An arginine, next to a tyrosine on a short helix, stood at the centre of the site on this target, a cold shock domain-containing protein from Gammaproteobacteria. Exposed phenylalanines lay to one side of it and a glycine-containing loop to the other.

Target sequence: MSKSPKGRSGQSPKRKPAAKPANRPAPVNSAKETGIVKWFNVKKGFGFITRDAGDDIFVHYRNIEGNGRRAIAEGDRVQFVVIDGDKGLQADEVETI

Starting antibody Fv: VH: QVQLQQSGPGLVKPSGTLSLTCAVSGASVLDGYSLSWVRQSPGRGLEWIGGIFLSGYINYSPSLKSRVTMSVDQPKNQFSLHLTSVTAADTAVYYCARVGSKGDYWGQGTLVTVSS VL: DIQLTQSPSSLSVSVGDRVTITCRASQALILGVAWYQQKPGKAPKLLLYATKRLGSGVPSRFSGSGSGTDFTLTISSLQPEDFATYYCQHDGVASFFGGGTKVEIK

Modelled complex:
Amino acid sequence: MSKSPKGRSGQSPKRKPAAKPANRPAPVNSAKETGIVKWFNVKKGFGFITRDAGDDIFVHYRNIEGNGRRAIAEGDRVQFVVIDGDKGLQADEVETI
Amino acid sequence: QVQLQQSGPGLVKPSGTLSLTCAVSGASVLDGYSLSWVRQSPGRGLEWIGGIFLSGYINYSPSLKSRVTMSVDQPKNQFSLHLTSVTAADTAVYYCARVGSKGDYWGQGTLVTVSS
Amino acid sequence: DIQLTQSPSSLSVSVGDRVTITCRASQALILGVAWYQQKPGKAPKLLLYATKRLGSGVPSRFSGSGSGTDFTLTISSLQPEDFATYYCQHDGVASFFGGGTKVEIK
């Protein structure tokens, strides 16, 4: 189990996002969330993460960090940021922890 | 700085095999979301040939699937395209591409002419 | 097979104009589209990915929208450097391109 983020935490109060062009996604939460991969299908190019809060969130294959990493899979622990997508909230900057 | 450098013959005989290699510098060939080959016939639009995606999943355009192979040479930091049984319809500029998180990188393009 | 139909195939516009290019898919695209700009003799350049996200270094006058089968690239105020051919591409693992839209300065 990862250590609790007490006192230094990715669950800190929401920070103001940096000024960005209006048509770029901005993180909903400047601190990263964690969750468990519900499923991801490499042939479909998308999947879902169950957030620690319990909701499911969509993940596009482009939003998975690709620096030599394998695709995420059911049961993987991940961290991510939440952004507004064209179909509601999406996970971005997804990486296994 | 990530750069893609293409190499391979620009002239191929009909019924032969078109072979191209894309060398990646400034990043690992394994870093990124996909590696792809795209072609463009003279004066026409872009055509996706195939891609290598997460976990090494490979997918090809259905119209080319029976004749195309793509591969990665990790020690050389390269990826390659082979297209067999070529005809004049395969004459095109061929591009390799590497998709990053918020951008992509393209090779310089190679005109391959299929002619006897 | 996924087919992408772009319209218009070409247009003539003036600097400062709002430009709208459409891309229609033969079936719904859960992963959306990417948009590319290509100038003569050059490789394509990514403008937008995942339908509406700007590529690195792309000016904010470029925007994307759409879902399902209908997608739009908008240039809010055309600049001289924006005349080019624009392509949509399925931003999925079957990465078909649309036929392209040539944008010419009037």

All structures and binding outcomes here are computer predictions, not measurements. Numbering is sequential along each chain. Binder residues are marked HC (heavy chain) or LC (light chain), and other numbered residues belong to the target.

Round 1 changed LC Tyr49 to Gln, removing a framework ring that rested against Arg62. The bottom line was that predicted binding was unaffected, and the starting design remained the current lead. The glutamine only grazed Arg62. HC Phe53 gained contact with Tyr61 while HC Asp31 lost its hydrogen bond to Gly68, so small shifts may have cancelled out.

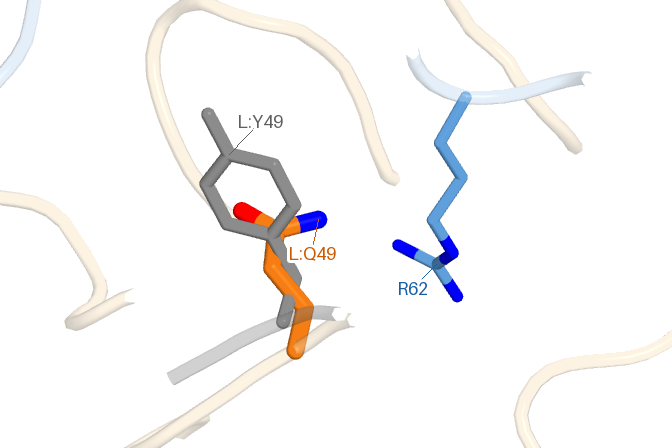
LC Tyr49 to Gln beside Arg62, with the old side chain gray, the new one orange and target residues blue. Throughout, dashed lines are the polar contacts of just the one model drawn; some don't hold up in repeat predictions, and the text doesn't count them.

Round 2 changed HC Tyr33 to Asn. The tyrosine lay against Tyr61 and Arg62 and hydrogen-bonded to the Arg62 backbone. With this replacement, the target was predicted to be held more tightly, and the variant became the current lead. The asparagine still touched both residues but bonded to the backbones of Tyr61 and Ile64. A short amide, able to donate and accept hydrogen bonds, probably suited this exposed backbone better than a bulky ring.

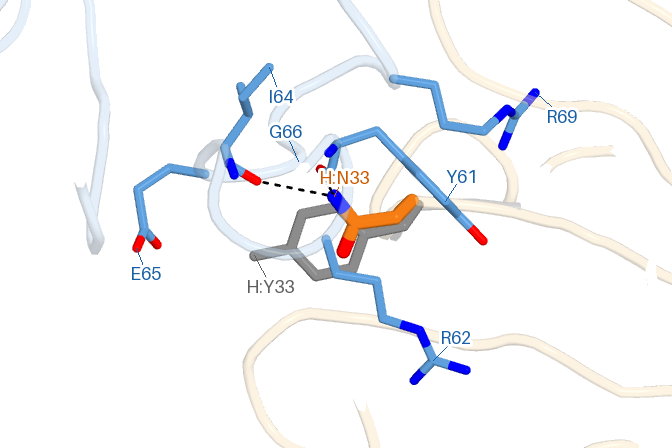
HC Tyr33 to Asn, with Tyr61, Arg62 and Ile64.

Round 3 changed HC Ser55 to Met, where the serine bonded to the backbones of Arg69 and Ala71. As long as methionine was included, the binder was expected to fall far short of the current lead. It reached Val42 and Arg70, but both bonds disappeared, as did backbone pairing between CDR-H1 and target Gly66 and Arg69. The long side chain may have pushed the loops apart.

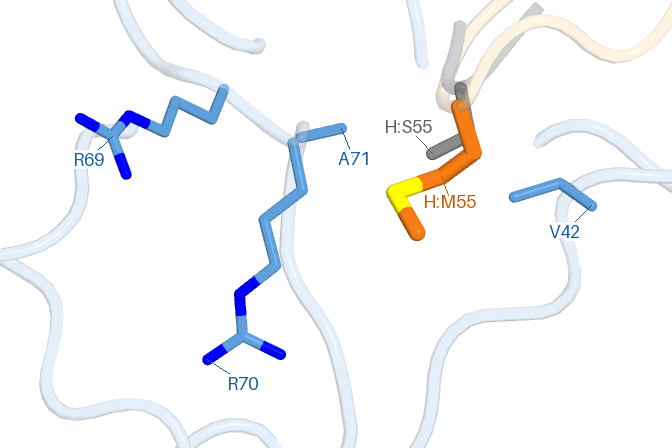
HC Ser55 to Met, with Val42, Arg69, Arg70 and Ala71.

Round 4 returned to LC Tyr49 to Gln, now alongside HC Asn33, with the tyrosine still resting on Arg62. This time the replacement likely made a tighter binder in the model, and it was carried forward. The glutamine again hardly met Arg62, but HC Ser34 gained a hydrogen bond to that arginine and LC Arg53 regained one to Asn63. The benefit seemed indirect: removing both tyrosines may have let polar groups settle around the helix.

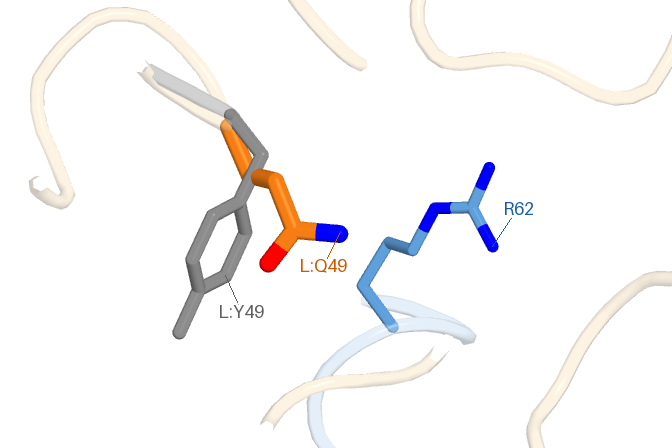
LC Tyr49 to Gln beside Arg62, with the old binder overlaid on the new pose.

Round 5 changed HC Gly32 to Asp, at a position that only brushed Gly66 and Arg69. The result was far poorer predicted binding. The aspartate's backbone bonded to Arg69, but HC Val29 and HC Asp31 lost their bonds to that residue. Glycine's small size and flexibility were probably needed to shape CDR-H1 against the target loop.

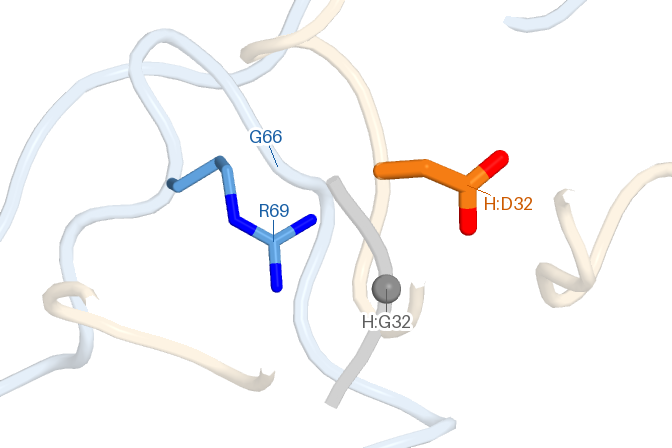
HC Gly32 to Asp, with Gly66 and Arg69.

Round 6 changed HC Ser101 to Thr in CDR-H3, where the serine made only glancing contact with Arg62 and Glu65. With threonine adopted, the modelled hold on the target was tighter, and this became the current lead. The new residue nestled against Asn63 and Glu65 and hydrogen-bonded to Glu65, while LC Ala50 gained contact with His60. The extra methyl plausibly filled a gap and oriented the hydroxyl.

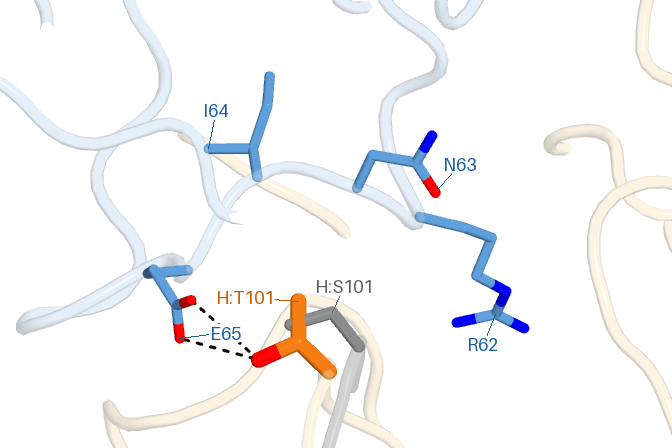
HC Ser101 to Thr, with Arg62, Asn63 and Glu65 and the old binder overlaid on the new pose.

Round 7 changed LC Arg53 to Leu. The arginine formed a salt bridge with Asp92 and hydrogen bonds to Asn63 and the Arg62 backbone. With leucine included, the binder was predicted to underperform the current lead by a wide margin. No reliable pose emerged, plausibly because a hydrocarbon side chain could supply neither the charge nor the hydrogen bonds.

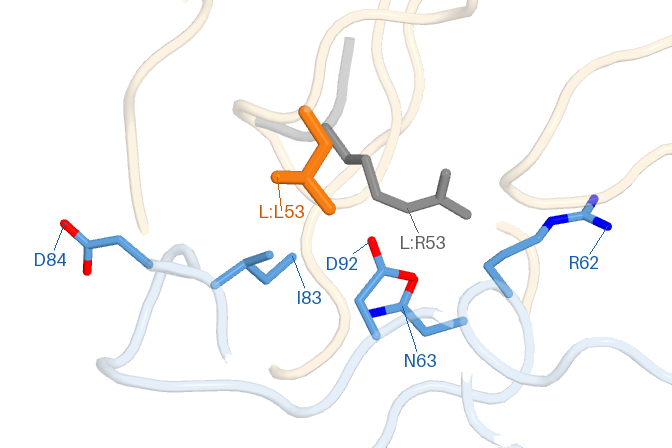
LC Arg53 to Leu overlaid on the earlier pose, with Arg62, Asn63 and Asp92.

Round 8 changed LC Lys52 to Arg, where the lysine lay along Gly85 and Asp86. The computed binding was neither tighter nor looser, so lysine stayed. The arginine added a salt bridge with Asp86 and a bond to the Gly85 backbone, but neighbouring LC Arg53 lost its bond to Asn63, which perhaps offset the gain.

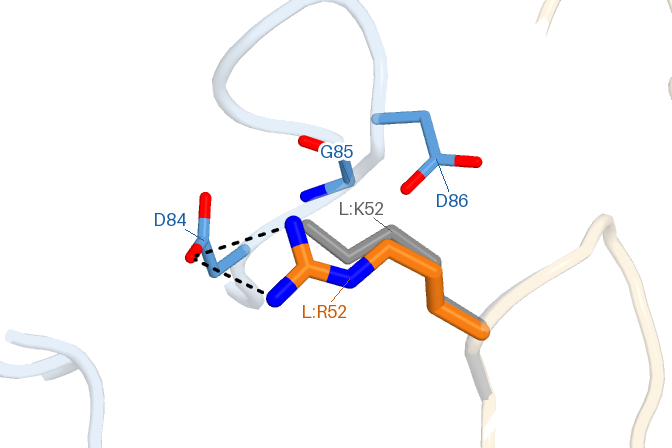
LC Lys52 to Arg, with Asp84, Gly85 and Asp86 and the old binder overlaid on the new pose.

Round 9 changed HC Leu54 to Pro. The leucine sat among Phe40, Tyr61, Ile64, Arg70 and Ala71. The bottom line was much poorer predicted binding, and the complex could not be modelled with confidence. Proline probably could not fill this largely hydrophobic pocket, and its rigid backbone may have distorted CDR-H2.

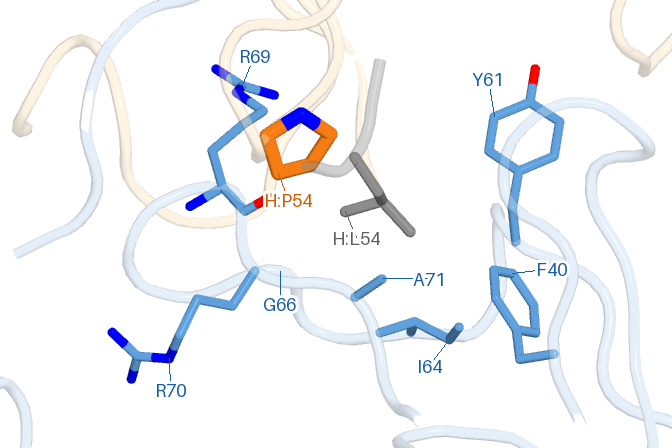
HC Leu54 to Pro overlaid on the earlier pose, with Phe40, Tyr61, Ile64, Arg70 and Ala71.

Round 10 changed LC Arg53 to Phe, again removing the partner of Arg62, Asn63 and Asp92. Were it adopted, the target was expected to be held far more weakly. As with leucine, no trustworthy pose was found, suggesting that nonpolar bulk of either shape could not stand in for arginine's polar bonds.

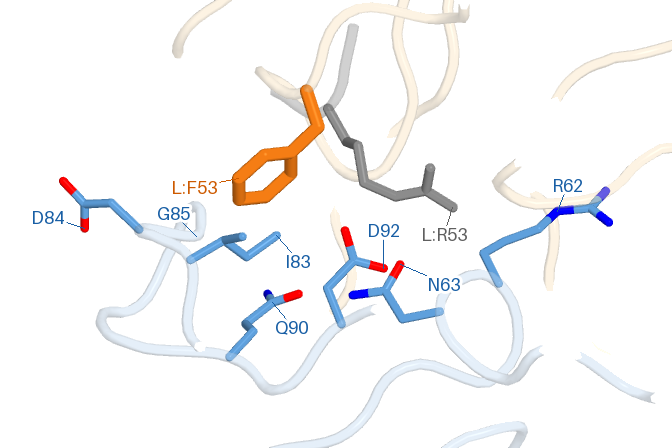
LC Arg53 to Phe overlaid on the earlier pose, with Arg62, Asn63 and Asp92.

Round 11 changed HC Tyr57 to Ala, removing a ring that leaned on Val42 and Lys43. With alanine in place, predicted binding trailed the current lead badly. The alanine made no lasting contact, the binder shifted, and HC Leu30 lost its backbone pairing with Gly68 and Arg69. The ring seemed to have braced the whole pose.

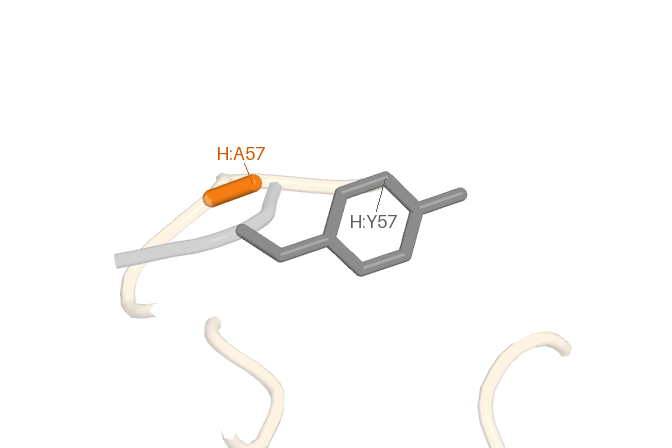
HC Tyr57 to Ala, with the old binder overlaid on the new pose and no target residue near enough to draw.

Round 12 changed HC Leu30 to Tyr. The leucine touched Gly68 and paired backbone to backbone with Gly68 and Arg69. The replacement likely made a far looser binder, by the model's estimate. Tyrosine still touched Gly68 but lost the pairing, perhaps because its larger ring held the backbones out of alignment.

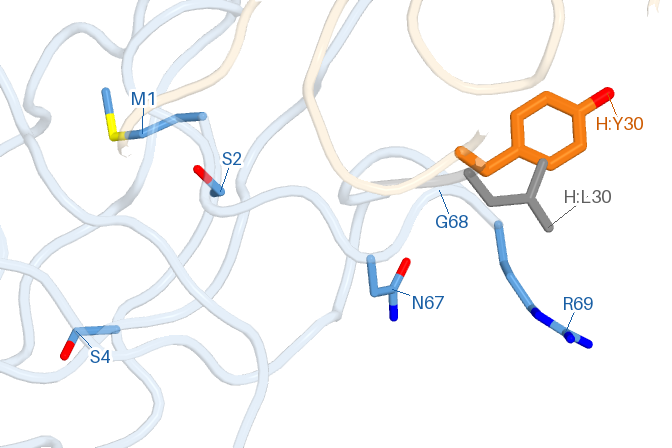
HC Leu30 to Tyr, with Asn67, Gly68 and Arg69.

Round 13 changed HC Ile58 to Thr, at a position with no persistent target contact. On balance, predicted binding was unaffected, and isoleucine stayed. Threonine found no partner either, so its added polarity apparently mattered little.

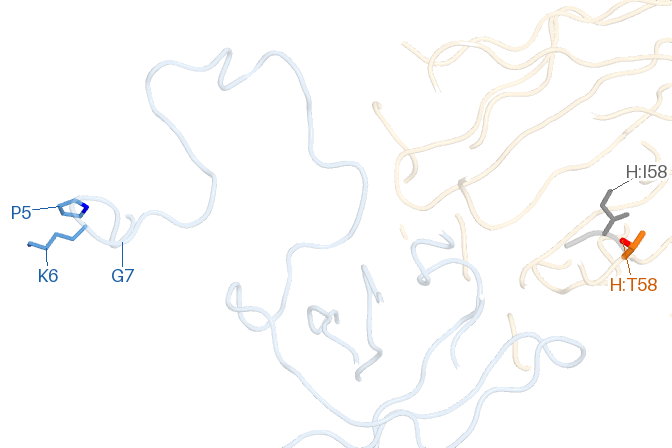
HC Ile58 to Thr, with Pro5, Lys6 and Gly7.

Round 14 changed LC Ile30 to Arg. The isoleucine rested on Phe46 and Phe58, and its backbone bonded to Lys87. With arginine adopted, the predicted hold was far weaker, and no dependable pose remained. A long, charged side chain probably covered the aromatic patch poorly and may have been repelled by Lys87.

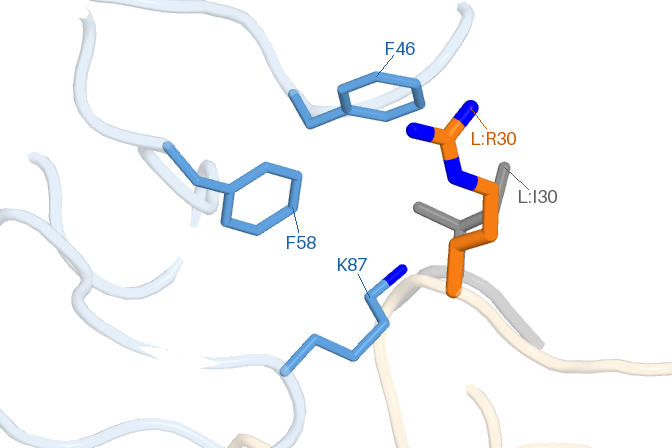
LC Ile30 to Arg overlaid on the earlier pose, with Phe46, Phe58 and Lys87.

Round 15 changed LC Leu31 to Phe. The leucine fitted against Gly45, Phe46, His60 and Tyr61, with a backbone hydrogen bond to His60. As long as phenylalanine was included, the binder was expected to lag far behind the current lead. The ring reached Phe58 but gave up Tyr61 and the His60 bond, while HC Asn33 and HC Ser34 lost hydrogen bonds to Arg62. A misfit here apparently spread to the heavy chain.

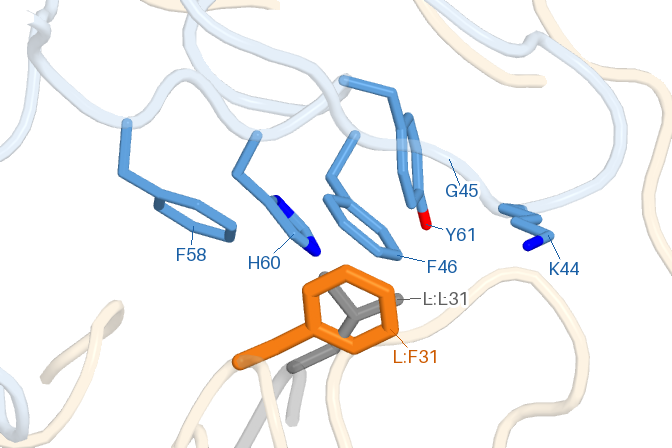
LC Leu31 to Phe, with Gly45, Phe46, Phe58, His60 and Tyr61.

Round 16 changed LC Leu31 to Ile, placing an isomer in the same niche by Gly45, Phe46, His60 and Tyr61. This likely made a much looser binder in the prediction. The pose moved, and the same links to Tyr61, His60 and Arg62 were lost as with phenylalanine. Together, the two variants suggested that leucine's shape mattered, beyond hydrophobicity alone.

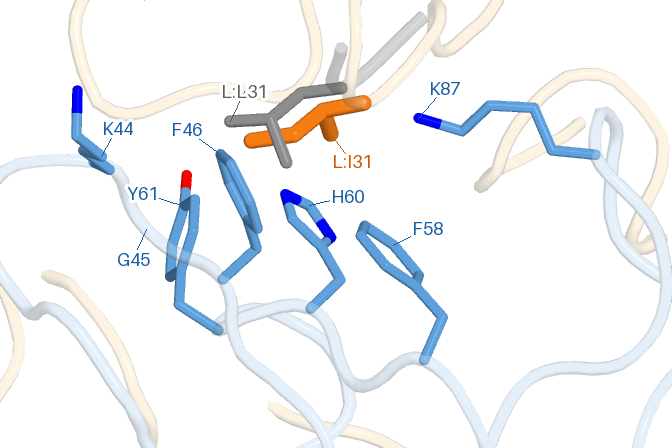
LC Leu31 to Ile, with Gly45, Phe46, His60 and Tyr61.

Round 17 changed HC Ile52 to Val, shortening a residue that scarcely reached Arg69. The upshot was poorer predicted binding. Valine had no stable target contact, and LC Ala50 and LC Asp91 lost their links to His60 and Tyr61, respectively. The local contacts did not explain this, though the isoleucine may have supported the binder's own structure.

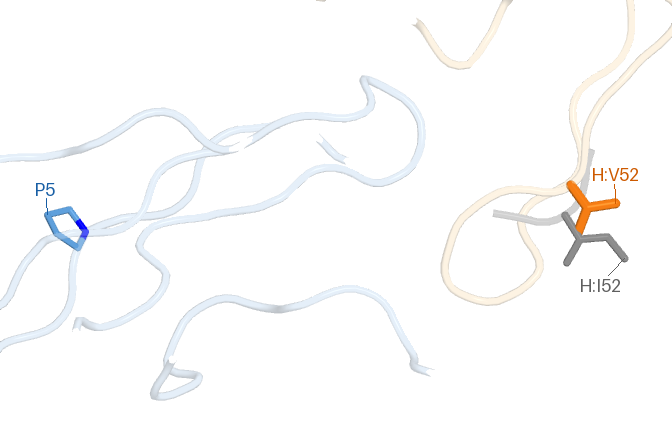
HC Ile52 to Val, with Pro5.

Round 18 changed HC Ile58 to Val, where the isoleucine had no regular partner on the target. With valine, the target was predicted to be held about equally tightly, and the current lead stood. Valine also stayed clear of the target, and although LC Arg53 lost its bond to Asn63, position 58 again appeared tolerant.

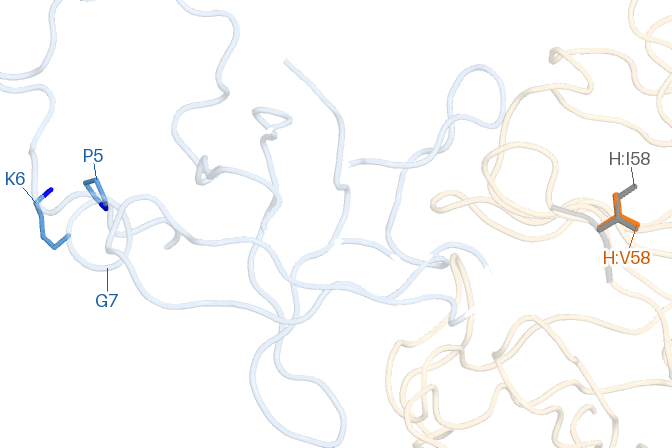
HC Ile58 to Val, with Pro5, Lys6 and Gly7.

The best design overall came from round 6 and combined HC Tyr33 to Asn, LC Tyr49 to Gln and HC Ser101 to Thr. It was predicted to bind far better than the starting design, with a confidently modelled interface.

Final sequence: VH: QVQLQQSGPGLVKPSGTLSLTCAVSGASVLDGNSLSWVRQSPGRGLEWIGGIFLSGYINYSPSLKSRVTMSVDQPKNQFSLHLTSVTAADTAVYYCARVGTKGDYWGQGTLVTVSS VL: DIQLTQSPSSLSVSVGDRVTITCRASQALILGVAWYQQKPGKAPKLLLQATKRLGSGVPSRFSGSGSGTDFTLTISSLQPEDFATYYCQHDGVASFFGGGTKVEIK

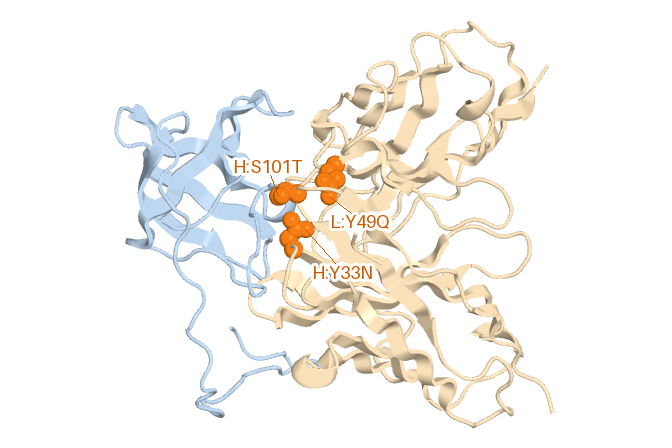
The whole final complex, with the target pale blue, the binder pale orange and side chains that differ from the start as orange spheres.

Around the target's central helix, the predictions favored compact polar side chains: HC Asn33 and HC Ser34 bonding to Arg62, LC Asp91 countering its charge, and HC Thr101 and HC Lys102 engaging Glu65. Glutamine at LC 49 helped only once HC Asn33 was present. LC Arg53 tied the helix to Asp92, and nonpolar substitutes fared badly.

On the hydrophobic surfaces, the predictions favored closely fitted nonpolar residues: LC Ile30 on Phe46 and Phe58, LC Leu31 between Phe46 and Tyr61, HC Leu54 in the pocket by Phe40, and HC Tyr57 over Val42 and Lys43. Charge, proline, altered shape and truncation were each costly where tried.

Along Gly68 and Arg69, they favored intact backbone pairing, which argued against enlarging HC Leu30, HC Gly32 or HC Ser55. HC Ile52 was best left unshortened despite its slight contact, whereas conservative replacements at HC 58 and LC 52 made little predicted difference.